# Replacements in a minibinder against a DUF3263 protein

A phenylalanine ends the chain of the target, a DUF3263 domain-containing protein from Pseudoclavibacter alba, just beyond a helical stretch crowded with arginines. The starting design was a 91-residue minibinder. All structures and binding effects described here were predicted by computation, and none was measured.

Target sequence: MELEQIIDVEHRFPRHSNRKSEHLRRMYGVSARRYYYELGRALDDGSMECVEPVLAHHLVRLRERRAEARQERRALRGRDPFLTHF

Starting binder: SFEPQTDEERELMEAIEAQAEALEKALVNGSFSDEERKEILKAAAIAALNQVDDFADYPGVDDEAHLQAGLDAVKQMFSELKKRVNEALSQ

Backbone model:
Amino acid sequence: MELEQIIDVEHRFPRHSNRKSEHLRRMYGVSARRYYYELGRALDDGSMECVEPVLAHHLVRLRERRAEARQERRALRGRDPFLTHF
Amino acid sequence: SFEPQTDEERELMEAIEAQAEALEKALVNGSFSDEERKEILKAAAIAALNQVDDFADYPGVDDEAHLQAGLDAVKQMFSELKKRVNEALSQ
């Protein structure tokens, strides 16, 4: 997808939903999985920050918060009673 | 009970369930020791919990209770799987 198309999708659908997935498939022929891979690349290579710095900063901060939460859950999983008493 | 909010979430849970069913057959039909079966089941449960945990990476998913319900559903699935394997092998 082109960068402008990714930006338009994020303005229309800031949250993931079945409506977003349907729009991506109907309009661009891409899966949600493929779309988020391309979005992540646009954030990582700085191309979105060059054009939409506020949007890029918000999306990077959200991604960082989710990664931190995931890392914490995985670190605590080794002490989960379900797994230790398996 | 856990209710998927998107098609992607439903497909993930269905894939985990299919993996658990295939694992049940492999453990019942295989020549594993009791210790080997326990370790395989534990590793598979951890992998499935990690798959659900990685799903929370989709933007705008901010419902911790919903995520926890998904994790609990996987735990229940593997608890029942362990029971079925033990019952099959004691016959």

Every replacement was made in the binder, and each trial was built on and compared with the running best, initially the starting design.

## Trial 1: P59Y

Predicted binding under P59Y was greatly improved. At the end of binder helix 2, proline had rested against target Y36 and R66 and shared a backbone hydrogen bond with target H16. Tyrosine gave up that bond and the R66 contact but lay against target H16, A32 and Y36, while binder Y58 gained a hydrogen bond to the backbone of target R33. The broad ring probably covered this partly aromatic patch better. P59Y entered the running best.

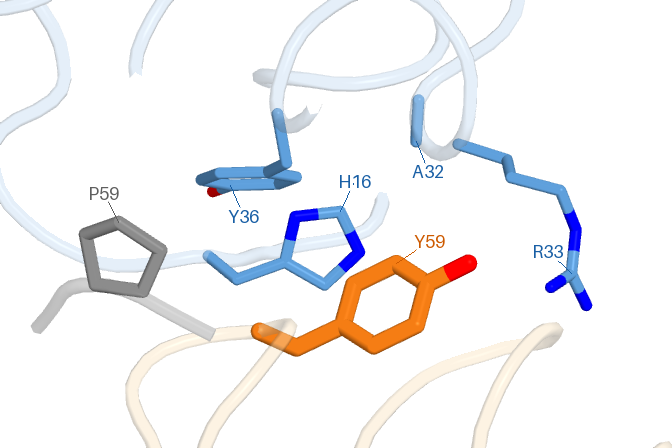
P59Y near target H16, A32, R33 and Y36, with the old side chain gray, the new one orange and target residues blue. In every panel, a dashed line is a polar contact in that particular model; only those that persist from model to model count as bonds in the text.

## Trial 2: Y58L and Y59P

My read on Y58L with Y59P was a large loss in predicted affinity. Binder Y58 had touched target R33 and Y36 and hydrogen-bonded to the backbones of R33 and Y37, whereas leucine kept only Y36. The restored proline also met only Y36, losing target H16 and A32. Undoing the previous gain was a likely cause, though the replacements were not separated. Both were dropped.

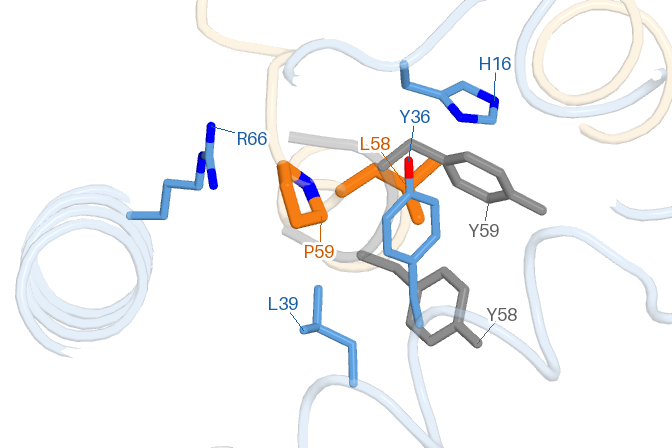
Y58L and Y59P with target H16, Y36, L39 and R66.

## Trial 3: Y59G

Y59G, applied alone, yielded a much looser binder in the prediction. Glycine only grazed target H16 and Y36, and neighboring binder Y58 lost its hydrogen bonds to the target backbone. With glycine and proline both well behind tyrosine, the patch seemed to need a sizable side chain. Y59 stayed.

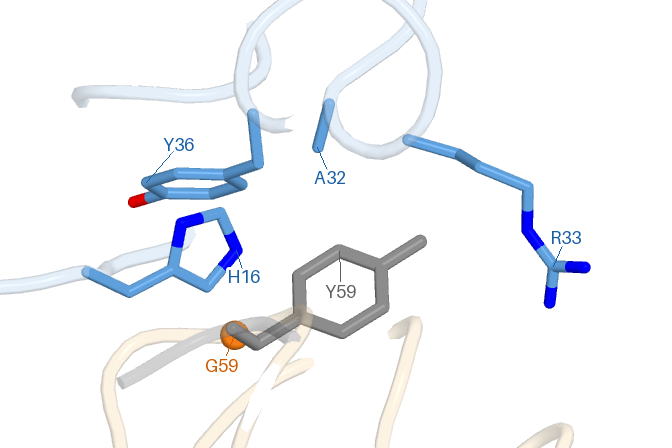
Y59G with target H16, A32, R33 and Y36.

## Trial 4: E8M

Computed binding under E8M was severely impaired. The glutamate in binder helix 1 had hydrogen-bonded to target H16 and S21. Methionine lay against target H16 and A32 but lacked the carboxylate oxygens that had accepted those bonds. Nonpolar contact was apparently a poor substitute here, and E8 was retained.

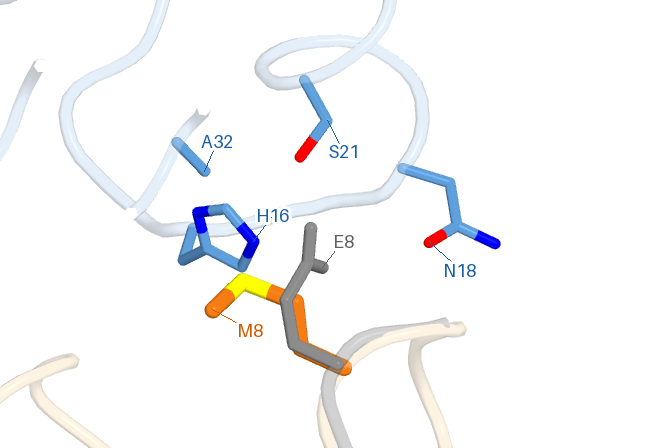
E8M with target H16, N18, S21 and A32.

## Trial 5: Y58K and S79I

I read Y58K with S79I as a probable loss in predicted affinity. Lysine gave up the tyrosine's packing and hydrogen bonds and placed a positive charge beside target R33. In binder helix 3, isoleucine touched target F82 as serine had. Lost contacts or repulsion may have contributed, but neither replacement could be blamed individually. Neither was kept.

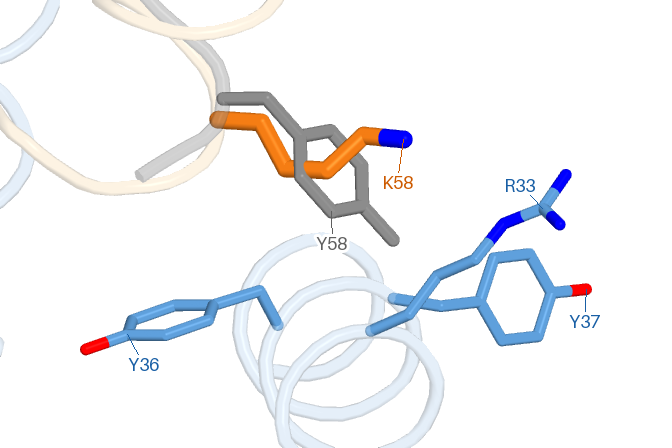
Y58K with target R33, Y36 and Y37.

## Trial 6: K42I and K82E

K42I and K82E together yielded a binder predicted to be about equivalent to the running best. These positions, in binder helices 2 and 3, touched the terminal target F86 before and after, although binder A45 lost its contact with that ring. The lysines' carbon chains may have mattered more than their charges. The pair was not carried forward.

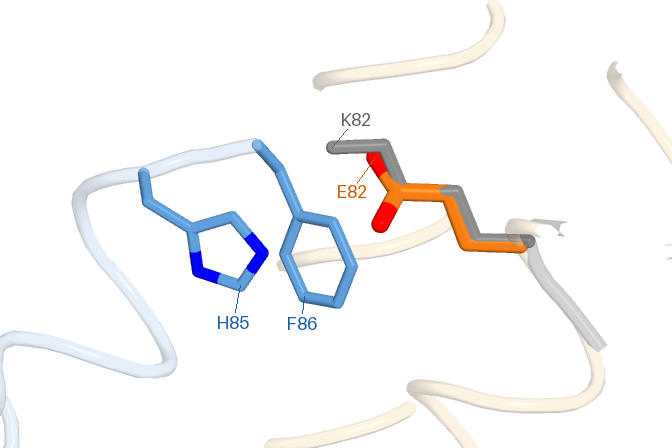
K82E with target H85 and F86.

## Trial 7: L71H

Binding under L71H was predicted to be impaired. Leucine and histidine alike only brushed target R73 and R77 from binder helix 3, and a hydrogen bond from the backbone of binder N50 to target R74 disappeared. The contacts explained little, although a more polar residue might have disturbed the binder's own packing. L71 stayed.

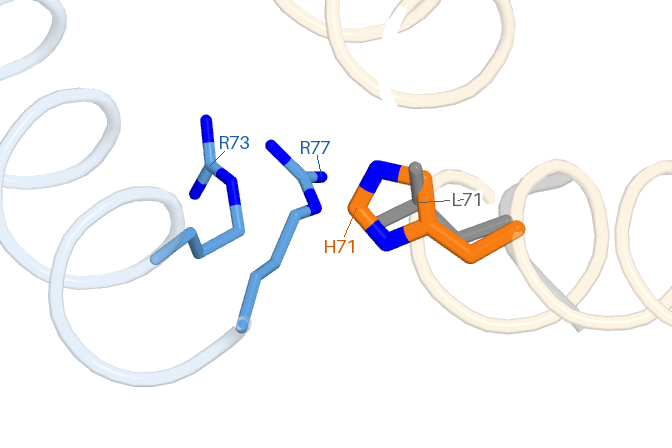
L71H with target R73 and R77.

## Trial 8: A56E

For A56E, my read was a steep drop in computed affinity. Both side chains, late in binder helix 2, were barely in reach of target R66, and the glutamate formed no salt bridge. Binder D57 lost its packing against that arginine while binder G60 gained a backbone hydrogen bond to it. These shifts did not account for the size of the loss. A56 was retained.

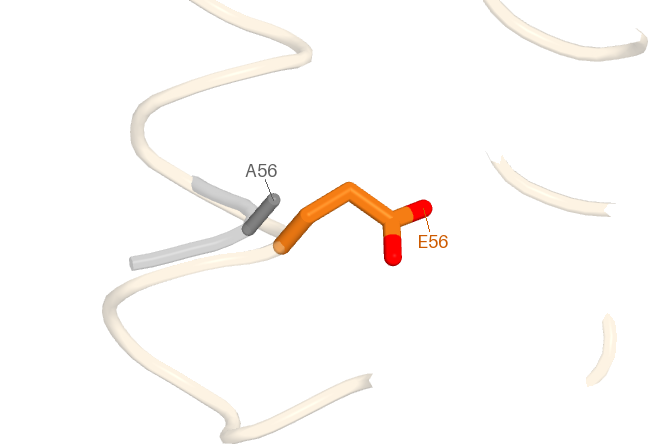
A56E, with no target residue close enough to be drawn.

## Trial 9: D53E and Y58L

D53E and Y58L, applied together, yielded a tighter predicted binder. In the middle of binder helix 2, glutamate preserved the aspartate's salt bridges to target R73, R74 and R77 and extended its packing from R70 to R73 and R74. Leucine lost the tyrosine's hydrogen bonds but lay against target Y36 and Y37, while binder Y59 gained contact with target R33.

The longer acid may have fitted the arginines better, but the credit belonged to the pair. Y58L had also appeared in trial 2, which pointed further toward Y59P as the cause of that loss. Both replacements joined the running best.

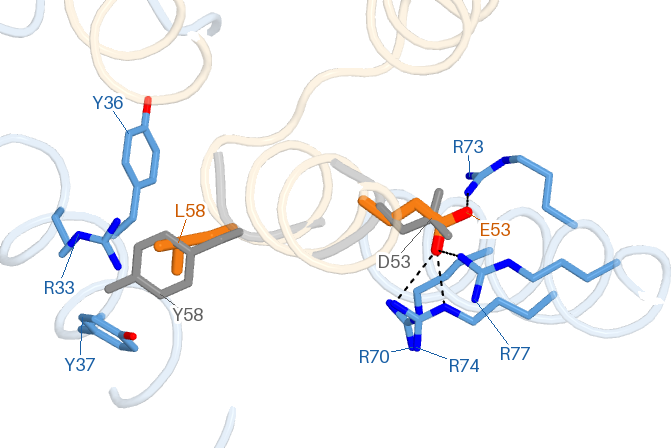
D53E and Y58L with target R33, Y36, Y37, R70, R73, R74 and R77.

## Trial 10: I46L and N50D

Modelled binding under I46L and N50D was improved. Along binder helix 2, leucine kept the isoleucine's contact with target L83 and also reached R77. Asparagine had hydrogen-bonded to target R74 and R77, whereas aspartate formed salt bridges with both and with R70.

Binder E53 relinquished its bridges to target R74 and R77, and binder D54 gained one to R70. The added negative charge plausibly suited this cluster, though its effect was not isolated from the leucine's. Both were carried forward.

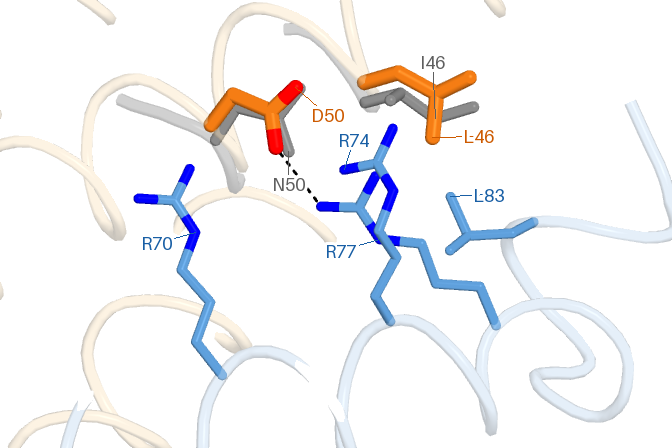
I46L and N50D with target R70, R74, R77 and L83.

## Trial 11: L58V

I read L58V as probably no real difference in predicted affinity. The smaller valine still touched target Y36, although binder Y59 lost a hydrogen bond to the backbone of target R33 and binder E8 lost contact with target A32. The position seemed to tolerate a shorter side chain. L58 stayed.

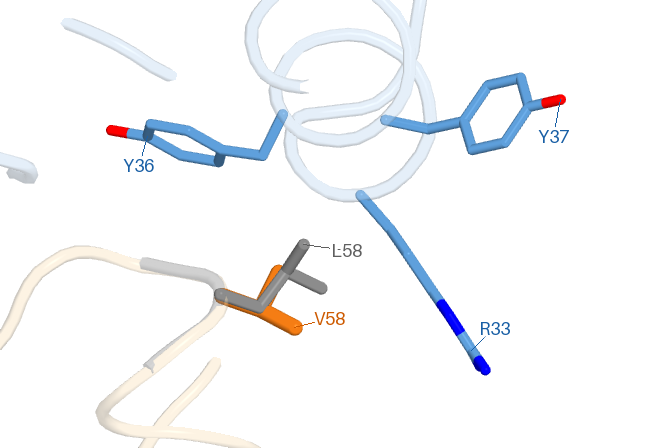
L58V with target R33, Y36 and Y37.

## Trial 12: E53Y and L58S

E53Y with L58S yielded a far looser binder in the model. Tyrosine lay against target R70 and R73 but could not keep the glutamate's salt bridge to R73, and binder D50 lost its bridge to R70. Serine scarcely reached target Y36. Lost charge pairing, lost nonpolar contact or both could have been responsible. Both replacements were discarded.

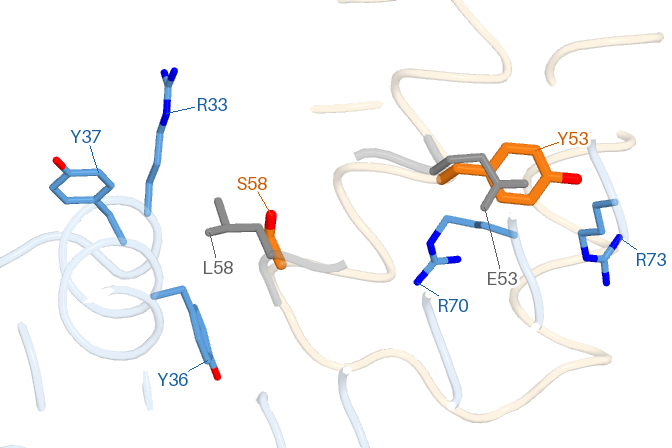
E53Y and L58S with target R33, Y36, Y37, R70 and R73.

## Trial 13: F78Y

Predicted binding under F78Y was preserved. The phenylalanine in binder helix 3 had rested on target F82, whereas tyrosine made no consistent contact with the target. That meeting of rings evidently contributed little. F78 was left in place.

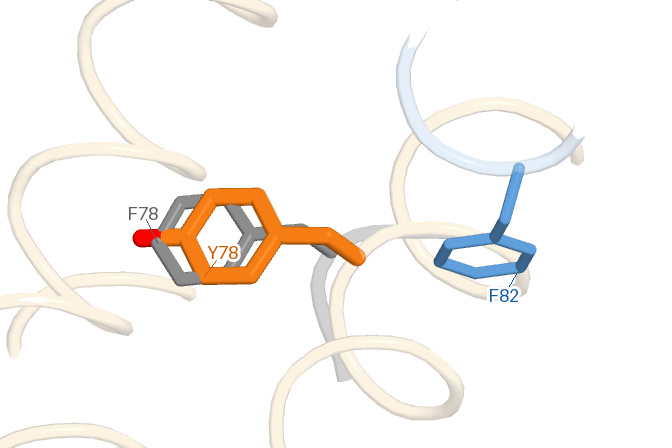
F78Y with target F82.

## Trial 14: D50E

My read on D50E was essentially unchanged predicted affinity. Glutamate reproduced the aspartate's salt bridges to target R70, R74 and R77. Those long, flexible arginines could presumably accommodate either length of acid. D50 remained in the running best.

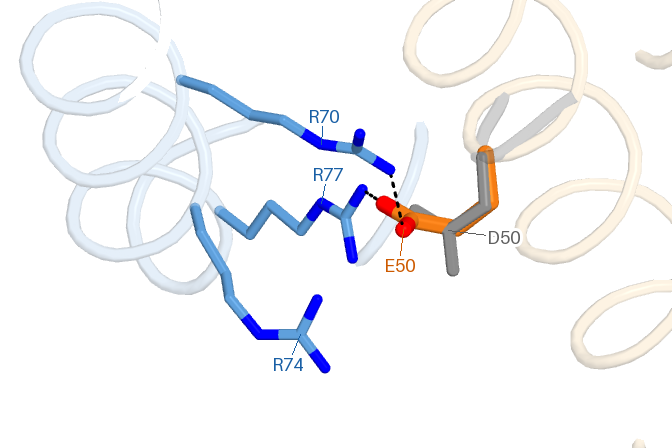
D50E with target R70, R74 and R77.

## Trial 15: F78R

F78R yielded a binder computed to be on a par with the running best. Arginine lay against target F82 as phenylalanine had, which its flat guanidinium group and carbon chain both allow. Together with F78Y, this suggested a permissive position. The replacement was not adopted.

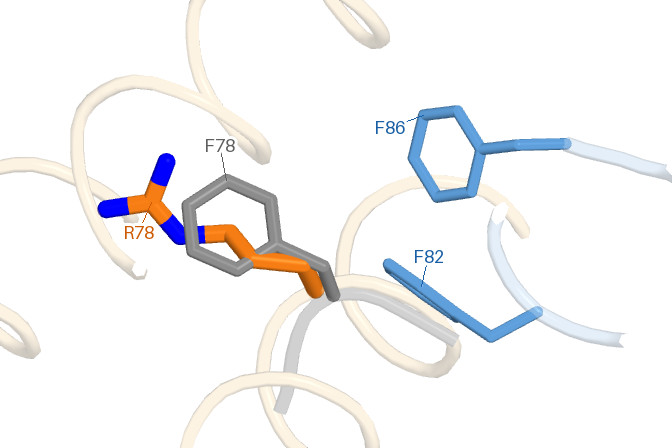
F78R with target F82 and F86.

## Trial 16: L58R

Under L58R, expected binding was about the same. Arginine traded contact with target Y36 for packing against target R33, despite their like charges, and binder Y59 lost its hydrogen bond to that residue's backbone. A positive charge was therefore tolerable here, so repulsion alone was a doubtful explanation for trial 5. L58 was retained.

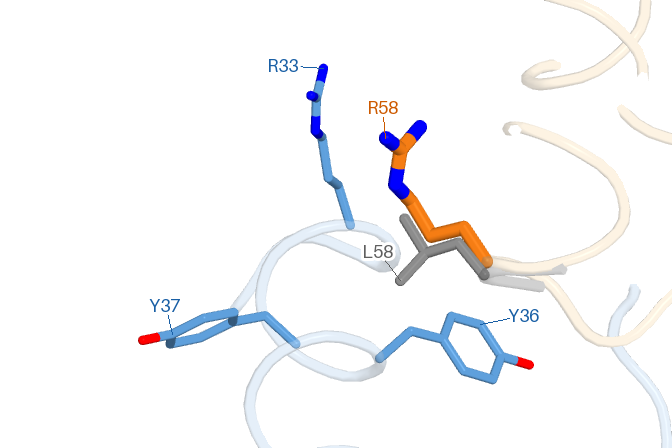
L58R with target R33, Y36 and Y37.

## The overall best

The design from trial 10 finished best, carrying I46L, N50D, D53E, Y58L and P59Y. Its interface was modelled with confidence, and its predicted binding was far better than that of the starting design.

Final binder: SFEPQTDEERELMEAIEAQAEALEKALVNGSFSDEERKEILKAAALAALDQVEDFADLYGVDDEAHLQAGLDAVKQMFSELKKRVNEALSQ

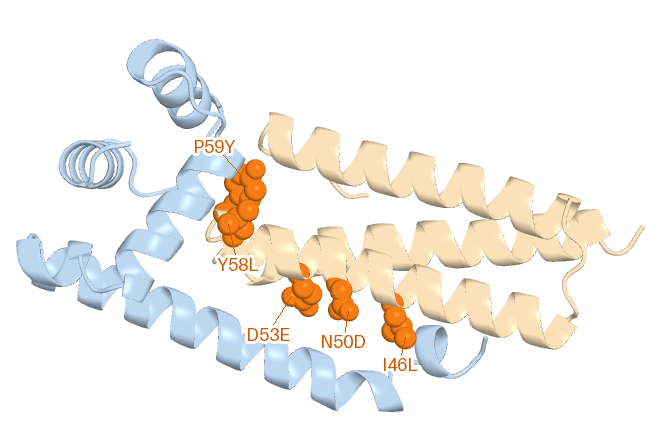
The final complex, with the target pale blue, the binder pale orange and side chains that differ from the start as orange spheres.

## What the predictions favored

The clearest preferences were for tyrosine at binder position 59, covering target H16, A32, R33 and Y36, and for glutamate at binder position 8, hydrogen-bonding to target H16 and S21. Proline or glycine at 59 and methionine at 8 were all much worse.

Opposite target R70, R73, R74 and R77, the predictions favored a row of acids: aspartate or glutamate at binder position 50 and glutamate at 53, alongside the untested D54 and D57. The evidence for introducing the acid at 50 and lengthening the one at 53 came from paired replacements.

Target F82, L83 and F86 were met mainly by nonpolar side chains, including binder L41, A45, L46 and L49, and by the binder's lysines. Binder position 78 accepted phenylalanine, tyrosine or arginine, and position 58 accepted leucine, valine or arginine.

The predictions also argued against A56E and L71H, although both positions hardly touched the target, and against the pairs Y58K with S79I and E53Y with L58S. Overall, they favored a ring over the H16 and Y36 patch, hydrogen-bond acceptors beside it, acids within reach of the arginines and nonpolar cover for the target's tail.